The target is a putative LmbE-like protein from Cyanophyceae: MLKLSLNQLRIALGAVVRDANYNILYNWLLRLKSQPLEANKKPAIVFSPHQDDETIGCGGMIALKRSLGIPVKVVFLTDGRYGSKPDWVHPENVIQYRQEEAHKALEVLGIEASQAEFLNQTDGSLAHLSSEKHNLLTAQLVEILQSFEPQEVYVPHHQDGHPDHEATYYLVQSAIEQSKMQIELLQYPIWMMWRNPLSSHQYFHKNVSAYRLSIGNFKHKKHQAIAAYKSQTPNLPSSFKQAIYSSYEMFFKN

The starting binder is a nanobody of 125 residues: EVQLVESGGGVVQPGGSLRLSCAASGFTENVRLTYWYRQAAGIERELIAAITRRGFPVYVDSVKGRFTISRDNSENTMYLQMNSLRAEDTGLYYCARRELVRSPVIGVPYYKDSWGQGTLVTVSS

Modelled complex:
């Protein structure tokens, strides 16, 4: 018979509560509070804090645009070193392994290796960069924007709850402002609905500007791309399956 | 490997000006950023200015308005014009470049930094 510590039971209950909250909020947004977002032909950059966020949040959108020959670039801000570390990956190889998984996932979505960039900031560091490192990373982001000339940019939601995800939003927003380019900013959720209900109430009770993109049969490419992230997918919350297998992707605007 | 050579350092009075140059030799394609670092008495370099390929400059607050970073389109040379110099600007000034490089072994592009050896700037009365 399995014996669990009191702390292990508290953690398990917390995960169950957050899964339930995710399912309720996701369906409420999808069915009641979102507007249709039309497919378009605008070149896009997806900024992803870690290797998998771009596919979980934007995989259907990426596959859709790429099926139409529209340019899409993916930029990974961190090296992902503190993600899940399965026993079959040697610790010294984790960064390389995460990059290889990303390459496989992006190939499924139609992204060529030349349109994936790895900035290799240390995982977990984006929210507390020194002023000097922050300025250098901002200059690097401006260079990427100027080089690719996107019309749309996709980032994690500014209230996603993960420090690297929120920091990515603000870093990219600042780079867009400094570049003086006319770029539409869209936000994708990862963790923001997987929360304690009391916490999530603070973020969702006002002025939600949610948009749903129909991805149709491209959900199959999204699922295949997610499966390429073998090191990470076993540890995703069970409620994420609803979004992963959906015929829609959710985005937010300010 | 790219070699970077700084020049233009020297001794100057407070309020004076200097112009630093950073000449690059070797392969220069795929340069994405060029920067100036400064190292005063201590163990850490600090970024002071960077410039993108299209000329977008970034400065730290302590030099903003006094320093100007620029590039020569034809010569693979970067400049730092330093005006209104102060005693705290004293230090060893390094240039650096960040390139996007394709590895023939792994096939995935990565960023590679190249560094110069530095040129000394002394601001004293």
């Amino acid at each position: 018979m399995l014996k669990l510590s009191l702390n292990q039971l508290r953690i398990a209950l917390g995960a169950v509560v957050r899964d339930a909250n995710y399912n309720i909020l996701y369906n409420w947004l999808l069915r009641l509070k979102s507007q249709p977002l039309e497919a378009n032909k605008k070149p896009a950059i997806v900024f992803s804090p870690h290797q998998d966020d771009e596919t979980i949040g934007c995989g259907g959108m990426i596959a859709l645009k790429r099926s139409l020959g529209i340019p899409v670039k993916v930029v990974f801000l961190t090296d992902g070193r503190y993600g899940s570390k399965p026993d079959w990956v040697h610790p010294e190889n984790v960064i390389q392994y995460r990059q290889e998984e990303a390459h496989k996932a992006l190939e499924v979505l139609g992204i060529e290796a030349s349109q994936a960039e790895f900035l290799n900031q240390t995982d977990g560091s984006l929210a507390h960069l020194s002023s000097e490192k922050h300025n250098l990373l901002t200059a690097q982001l401006v260079e990427i924007l100027q080089s690719f000339e996107p019309q749309e940019v996709y980032v994690p939601h500014h209230q996603d709850g993960h420090p690297d995800h929120e920091a990515t939003y603000y870093l990219v927003q600042s780079a867009i402002e400094q570049s003086k380019m006319q770029i539409e900013l869209l936000q994708y959720p990862i963790w923001m609905m997987w929360r304690n209900p009391l916490s999530s109430h603070q973020y969702f009770h006002k002025n939600v500007s949610a948009y749903r993109l129909s991805i149709g049969n491209f959900k199959h490419k999204k699922h295949q791309a997610i499966a390429a992230y073998k090191s990470q997918t076993p540890n995703l919350p069970s409620s994420f399956k609803q979004a992963i297998y959906s015929s829609y992707e959710m985005f937010f605007k300010n | 490997e790219v070699q970077l050579v700084e020049s233009g350092g020297g001794v100057v009075q407070p309020g004076g000006s200097l112009r630093l140059s950073c000449a690059a030799s070797g392969f220069t394609e795929n340069v994405r950023l060029t920067y100036w670092y400064r190292q005063a008495a201590g163990i850490e370099r600090e970024l002071i200015a960077a410039i993108t390929r299209r000329g977008f400059p970034v400065y730290v607050d302590s030099v903003k308005g006094r320093f100007t970073i620029s590039r020569d389109n034809s010569e693979n040379t970067m400049y730092l014009q330093m005006n209104s110099l102060r005693a705290e600007d004293t230090g060893l000034y390094y240039c650096a470049r960040r390139e996007l490089v394709r590895s023939p072994v792994i096939g995935v592009p990565y960023y590679k930094d190249s560094w110069g050896q530095g040129t000394l700037v002394t601001v004293s009365s």

The target site includes helical surfaces around Gln96 to His103, Glu132 to Ser147 and Gln178, strand residues Lys73 and Ala116 to Phe118, and neighboring loops. Numbering runs sequentially along each chain, not by an antibody scheme. All structures and binding outcomes here are computational estimates, and none has been measured.

Each variant is built from the best design so far, called the reference, and compared with it. The first reference is the starting nanobody, which cannot be placed reliably on the target.

## Variant 1: Ala50Trp

Ala50Trp puts a large aromatic side chain in CDR2, the second of the nanobody's binding loops. Ala50 has no dependable contacts. The predicted change in binding is a decrease. Placement stays uncertain, so contacts cannot explain why, and the edit is dropped.

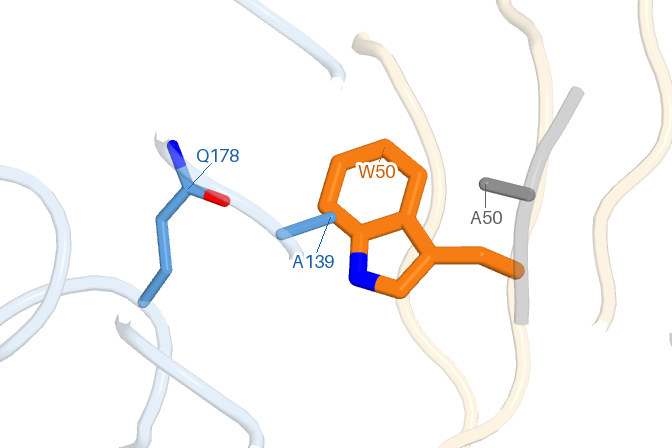
Ala50Trp is shown with target Ala139 and Gln178, with the old side chain gray, the new one orange and target residues blue. In every panel, a dashed line is a polar contact in that particular model; only those that persist from model to model count as bonds in the text.

## Variant 2: Tyr35Glu and Tyr111Leu

Tyr35Glu in CDR1 and Tyr111Leu in CDR3 replace aromatic residues with no established partners. Put simply, the pair is predicted to make the binder stick less tightly. No trustworthy orientation emerges to show which edit matters, and neither is kept.

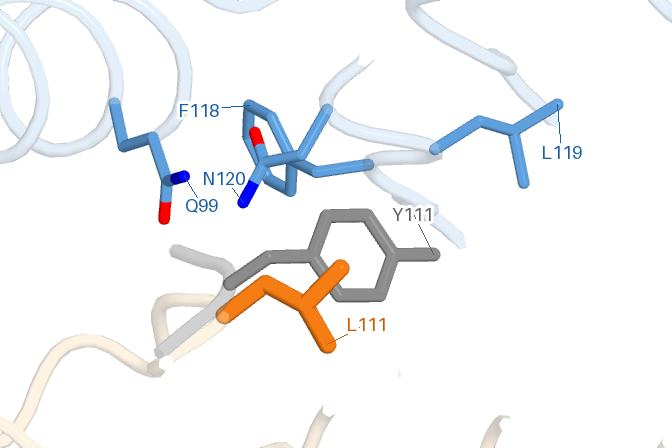
Tyr111Leu is shown with target Gln99, Phe118, Leu119 and Asn120, with the old binder overlaid on the new pose.

## Variant 3: Ala50Lys and Thr52Gly

Ala50Lys adds positive charge to CDR2, and Thr52Gly removes a nearby side chain; neither original residue has reliable contacts. As modelled, the pair likely disfavors complex formation. Glycine may loosen the loop, but with placement unresolved this is only a guess. The reference stands.

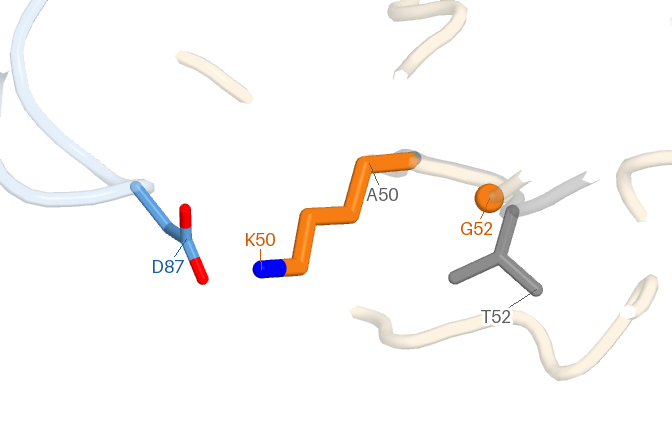
Thr52Gly and Ala50Lys appear with target Asp87, with the old binder overlaid on the new pose.

## Variant 4: Leu33Gln and Thr52His

Leu33Gln makes a CDR1 position polar, while Thr52His enlarges one in CDR2. Their earlier partners are unknown. The computed effect on binding is a decrease. Again no credible interface offers an explanation, and both edits are discarded.

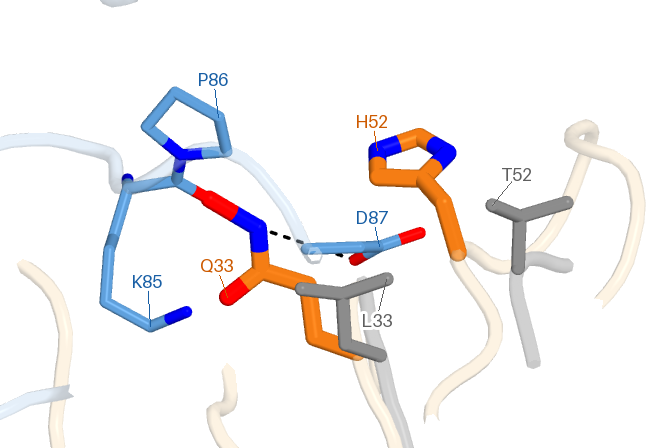
Leu33Gln and Thr52His appear with target Lys85, Pro86 and Asp87, with the old binder overlaid on the new pose.

## Variant 5: Arg98Leu

Arg98Leu exchanges a charged CDR3 residue, without assignable contacts, for a shorter hydrophobic one. In short, the binder is expected to hold the target more tightly, and this variant becomes the reference.

The nanobody now has a well-defined position, yet Leu98 only grazes target Gln140. So light a contact hardly explains the gain. Removing arginine may avoid burying a charge or let CDR3 settle differently.

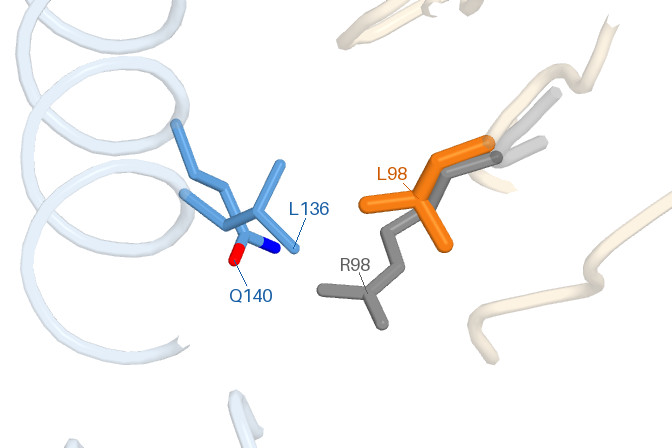
Arg98Leu is shown with target Leu136 and Gln140.

## Variant 6: Phe56Asn and Val58Trp

Phe56Asn and Val58Trp alter CDR2, where Phe56 rests on target Val142 and Gln178, and Val58 on target Asn135 and Ala139. The prediction is that they strongly disfavor complex formation.

The defined placement is lost. Asparagine may give up useful nonpolar surface, or tryptophan may crowd the helix; the pairing cannot separate these causes. Neither is kept.

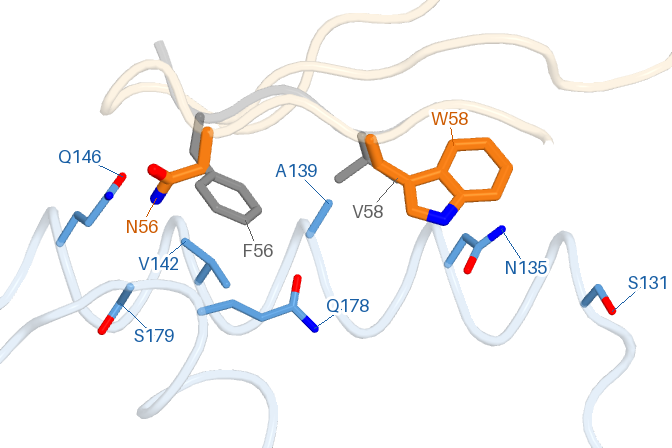
Phe56Asn and Val58Trp are overlaid on the earlier pose, with target residues including Asn135, Ala139, Val142 and Gln178.

## Variant 7: Leu33Glu and Arg54Leu

Leu33Glu changes a CDR1 residue lying against target Ala139 and Gln140, and Arg54Leu a CDR2 residue touching target Gln146. The predicted change in binding is a large decrease.

No reliable contacts remain. Both edits make the binder more negative, which plausibly suits the surface around target Glu143 poorly. The reference is unchanged.

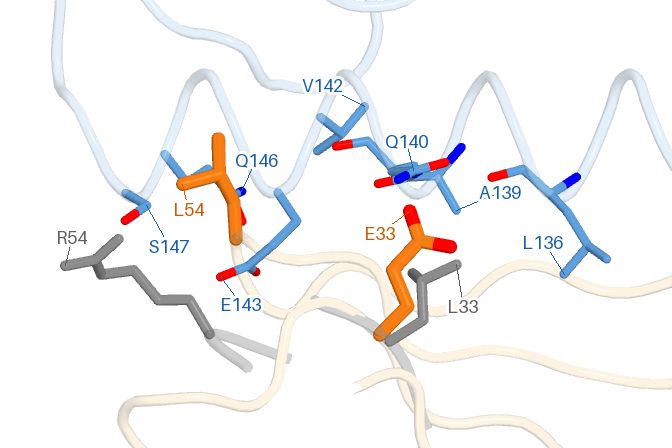
Leu33Glu and Arg54Leu are overlaid on the earlier pose, with target residues including Ala139, Gln140, Glu143 and Gln146.

## Variant 8: Leu33Ile and Leu100His

Leu33Ile reshapes the side chain against target Ala139 and Gln140, while Leu100His replaces a CDR3 residue resting on target Glu117. Put simply, the modelled binder sticks far less tightly.

Its orientation becomes uncertain. Isoleucine branches closer to the backbone and histidine is more polar than leucine, so either could disturb the fit. Both are dropped.

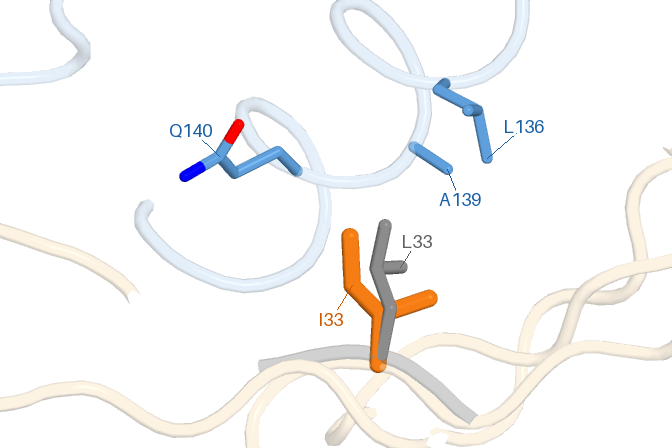
Leu33Ile is overlaid on the earlier pose, with target Leu136, Ala139 and Gln140.

## Variant 9: Arg32His

Arg32His changes a CDR1 residue that forms a salt bridge with target Glu117 and touches target Glu143 and Ile144, but also sits near the positive target Lys73. The edit likely disfavors complex formation, by a large computed margin.

The binder no longer docks convincingly. Histidine is shorter and mostly neutral, suggesting that arginine's reach and charge outweigh any repulsion from the lysine. Arg32 stays.

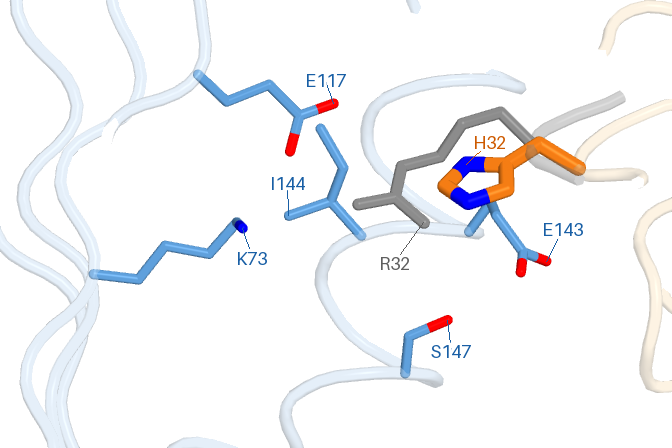
Arg32His is shown with target Lys73, Glu117, Glu143, Ile144 and Ser147.

## Variant 10: Arg54Lys and Val58Ile

Arg54Lys and Val58Ile are conservative CDR2 edits. Arg54 touches target Gln146, and Val58 meets target Asn135 and Ala139. The predicted change in binding is a large increase, and both enter the reference.

Lys54 still lies against target Gln146, now hydrogen-bonding to its backbone, and forms a salt bridge with target Glu149. Ile58 covers target Ala139 and Val142. Elsewhere, binder Arg45 gains a salt bridge with target Glu132, and binder Arg32 leaves target Lys73 and Ile144. Better charge pairing and hydrophobic fit may both contribute, but neither edit is tested alone.

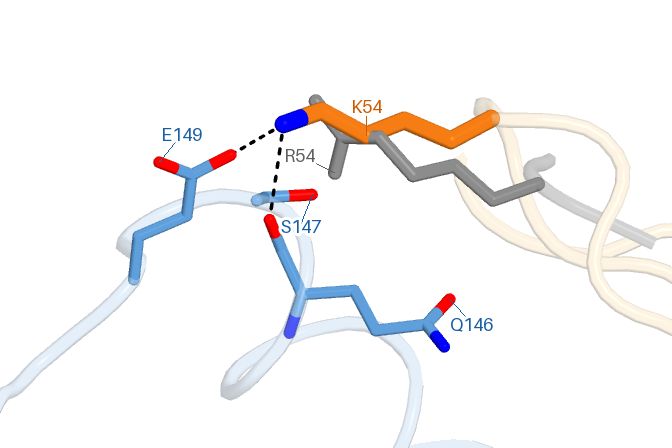
Arg54Lys is shown with target Gln146, Ser147 and Glu149.

## Variant 11: Pro109Tyr

Pro109Tyr replaces a CDR3 proline that just brushes target Ala116. In plain terms, the binder is predicted to stick more tightly, and the edit is carried forward.

Tyr109 lies against target Ala113 and Ser114 and makes a backbone-to-backbone hydrogen bond with target Phe118. Binder Leu100 also picks up target Glu117, and binder Ile106 reaches target Gln99 and Glu100. Proline restricts the backbone and lacks an amide hydrogen, so replacing it probably helps the loop pair with the target strand while the ring adds surface.

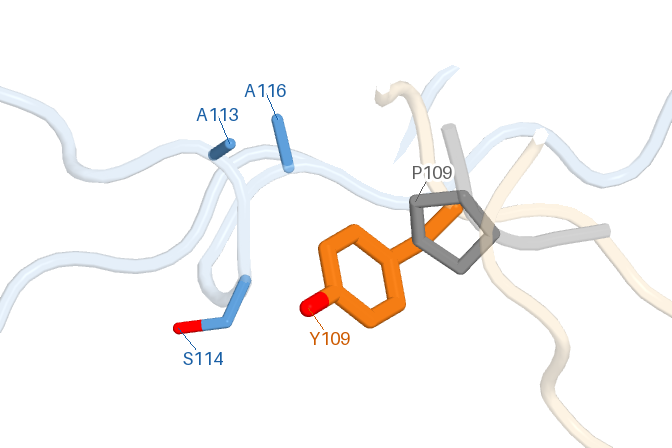
Pro109Tyr is shown with target Ala113, Ser114 and Ala116.

## Variant 12: Leu33Val and Val105Arg

Leu33Val shortens the CDR1 side chain on target Ala139, and Val105Arg replaces a CDR3 residue that skims target Gln96. In the model, the pair likely disfavors complex formation, so it is set aside.

The new contacts do not explain this. Val33 touches target Ala139, Gln140 and Glu143, while Arg105 hydrogen-bonds to target Gln96 and pairs with the charge of target Glu100. The cost may lie elsewhere: binder Arg45 loses its salt bridge with target Glu132, and binder Phe56 leaves target Gln146.

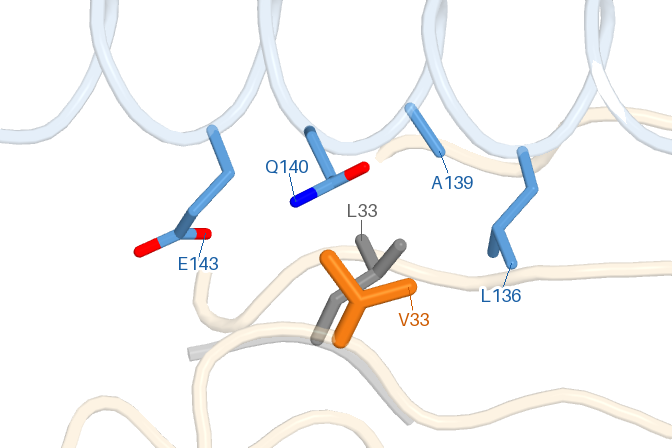
Leu33Val is shown with target Leu136, Ala139, Gln140 and Glu143.

## Variant 13: Leu100Arg and Ile106Thr

Leu100Arg and Ile106Thr make CDR3 more polar. Leu100 rests on target Glu117, and Ile106 on target Gln96, Gln99 and Glu100. The computed change in binding is a decrease, and the reference stands.

Arg100 forms a salt bridge with target Glu117 and hydrogen-bonds to the target backbone at Ser114 and Ala116, but approaches the like-charged target Lys73. Thr106 holds no consistent contact, binder Val108 leaves target Gln99 and Phe118, and binder Tyr109 loses its backbone bond. The new polar contacts apparently fail to compensate for a poorly seated loop.

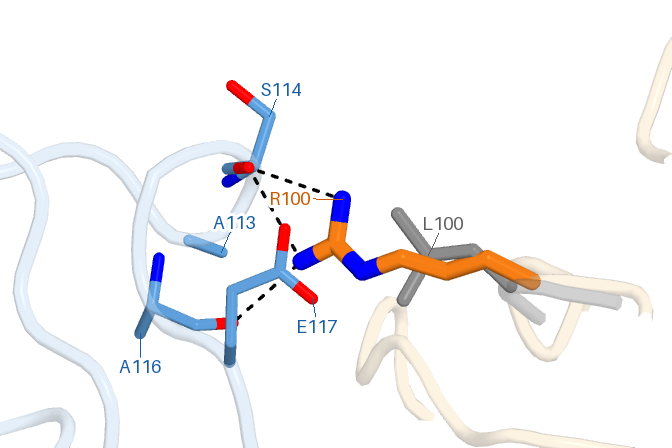
Leu100Arg is shown with target Ala113, Ser114, Ala116 and Glu117.

## Variant 14: Tyr35Leu and Ile106Thr

Tyr35Leu trims a CDR1 residue touching target Leu136, and Ile106Thr again changes the residue against target Gln96, Gln99 and Glu100. Put simply, the pair is expected to tighten binding, and both edits are kept.

Both positions retain these partners, and Thr106 adds a hydrogen bond to target Gln99. Target Glu132 trades its salt bridge with binder Arg45 for a hydrogen bond with binder Tyr37. The smaller Leu35 may let the interface settle differently, though neither edit can claim the gain alone. Because Ile106Thr also appears in variant 13, its accompanying edit seems to decide the outcome.

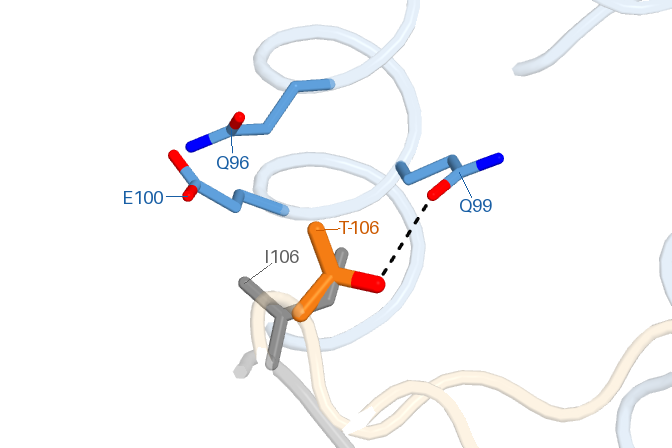
Ile106Thr is shown with target Gln96, Gln99 and Glu100.

## What the predictions favor

Variant 14 is the best design, with a confidently modelled interface and far better predicted binding than the start. It carries Tyr35Leu, Arg54Lys, Val58Ile, Arg98Leu, Ile106Thr and Pro109Tyr.

Its sequence is: EVQLVESGGGVVQPGGSLRLSCAASGFTENVRLTLWYRQAAGIERELIAAITRKGFPIYVDSVKGRFTISRDNSENTMYLQMNSLRAEDTGLYYCARLELVRSPVTGVYYYKDSWGQGTLVTVSS

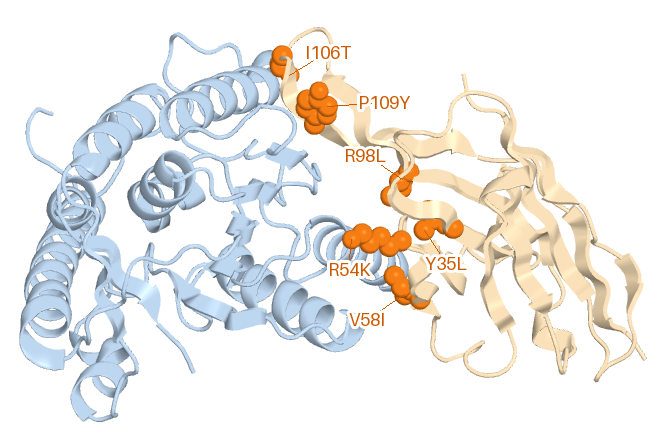
The whole final complex shows the target in pale blue, the binder in pale orange and side chains that differ from the start as orange spheres.

Along the target helix from Leu136 to Gln146, the predictions favor hydrophobic binder residues: leucines at 33, 35 and 98, Phe56 and Ile58. Around them, they favor long positive side chains, with binder Arg32 meeting target Glu117 and Glu143, binder Arg53 meeting target Glu143, and binder Lys54 meeting target Glu149. In CDR3, they favor Thr106 and Val108 against target Gln99, Tyr109 backbone-paired with target Phe118, and Leu100 and Tyr111 over target Glu117.

Single edits argue against histidine at binder position 32, arginine at 98, proline at 109 and, less certainly, tryptophan at 50. Paired edits suggest caution about replacing Leu33, Phe56 or Leu100, removing the charge at 54, or placing tryptophan at 58. Above all, the predictions favor preserving the fit of the whole interface over gaining a local salt bridge at its expense.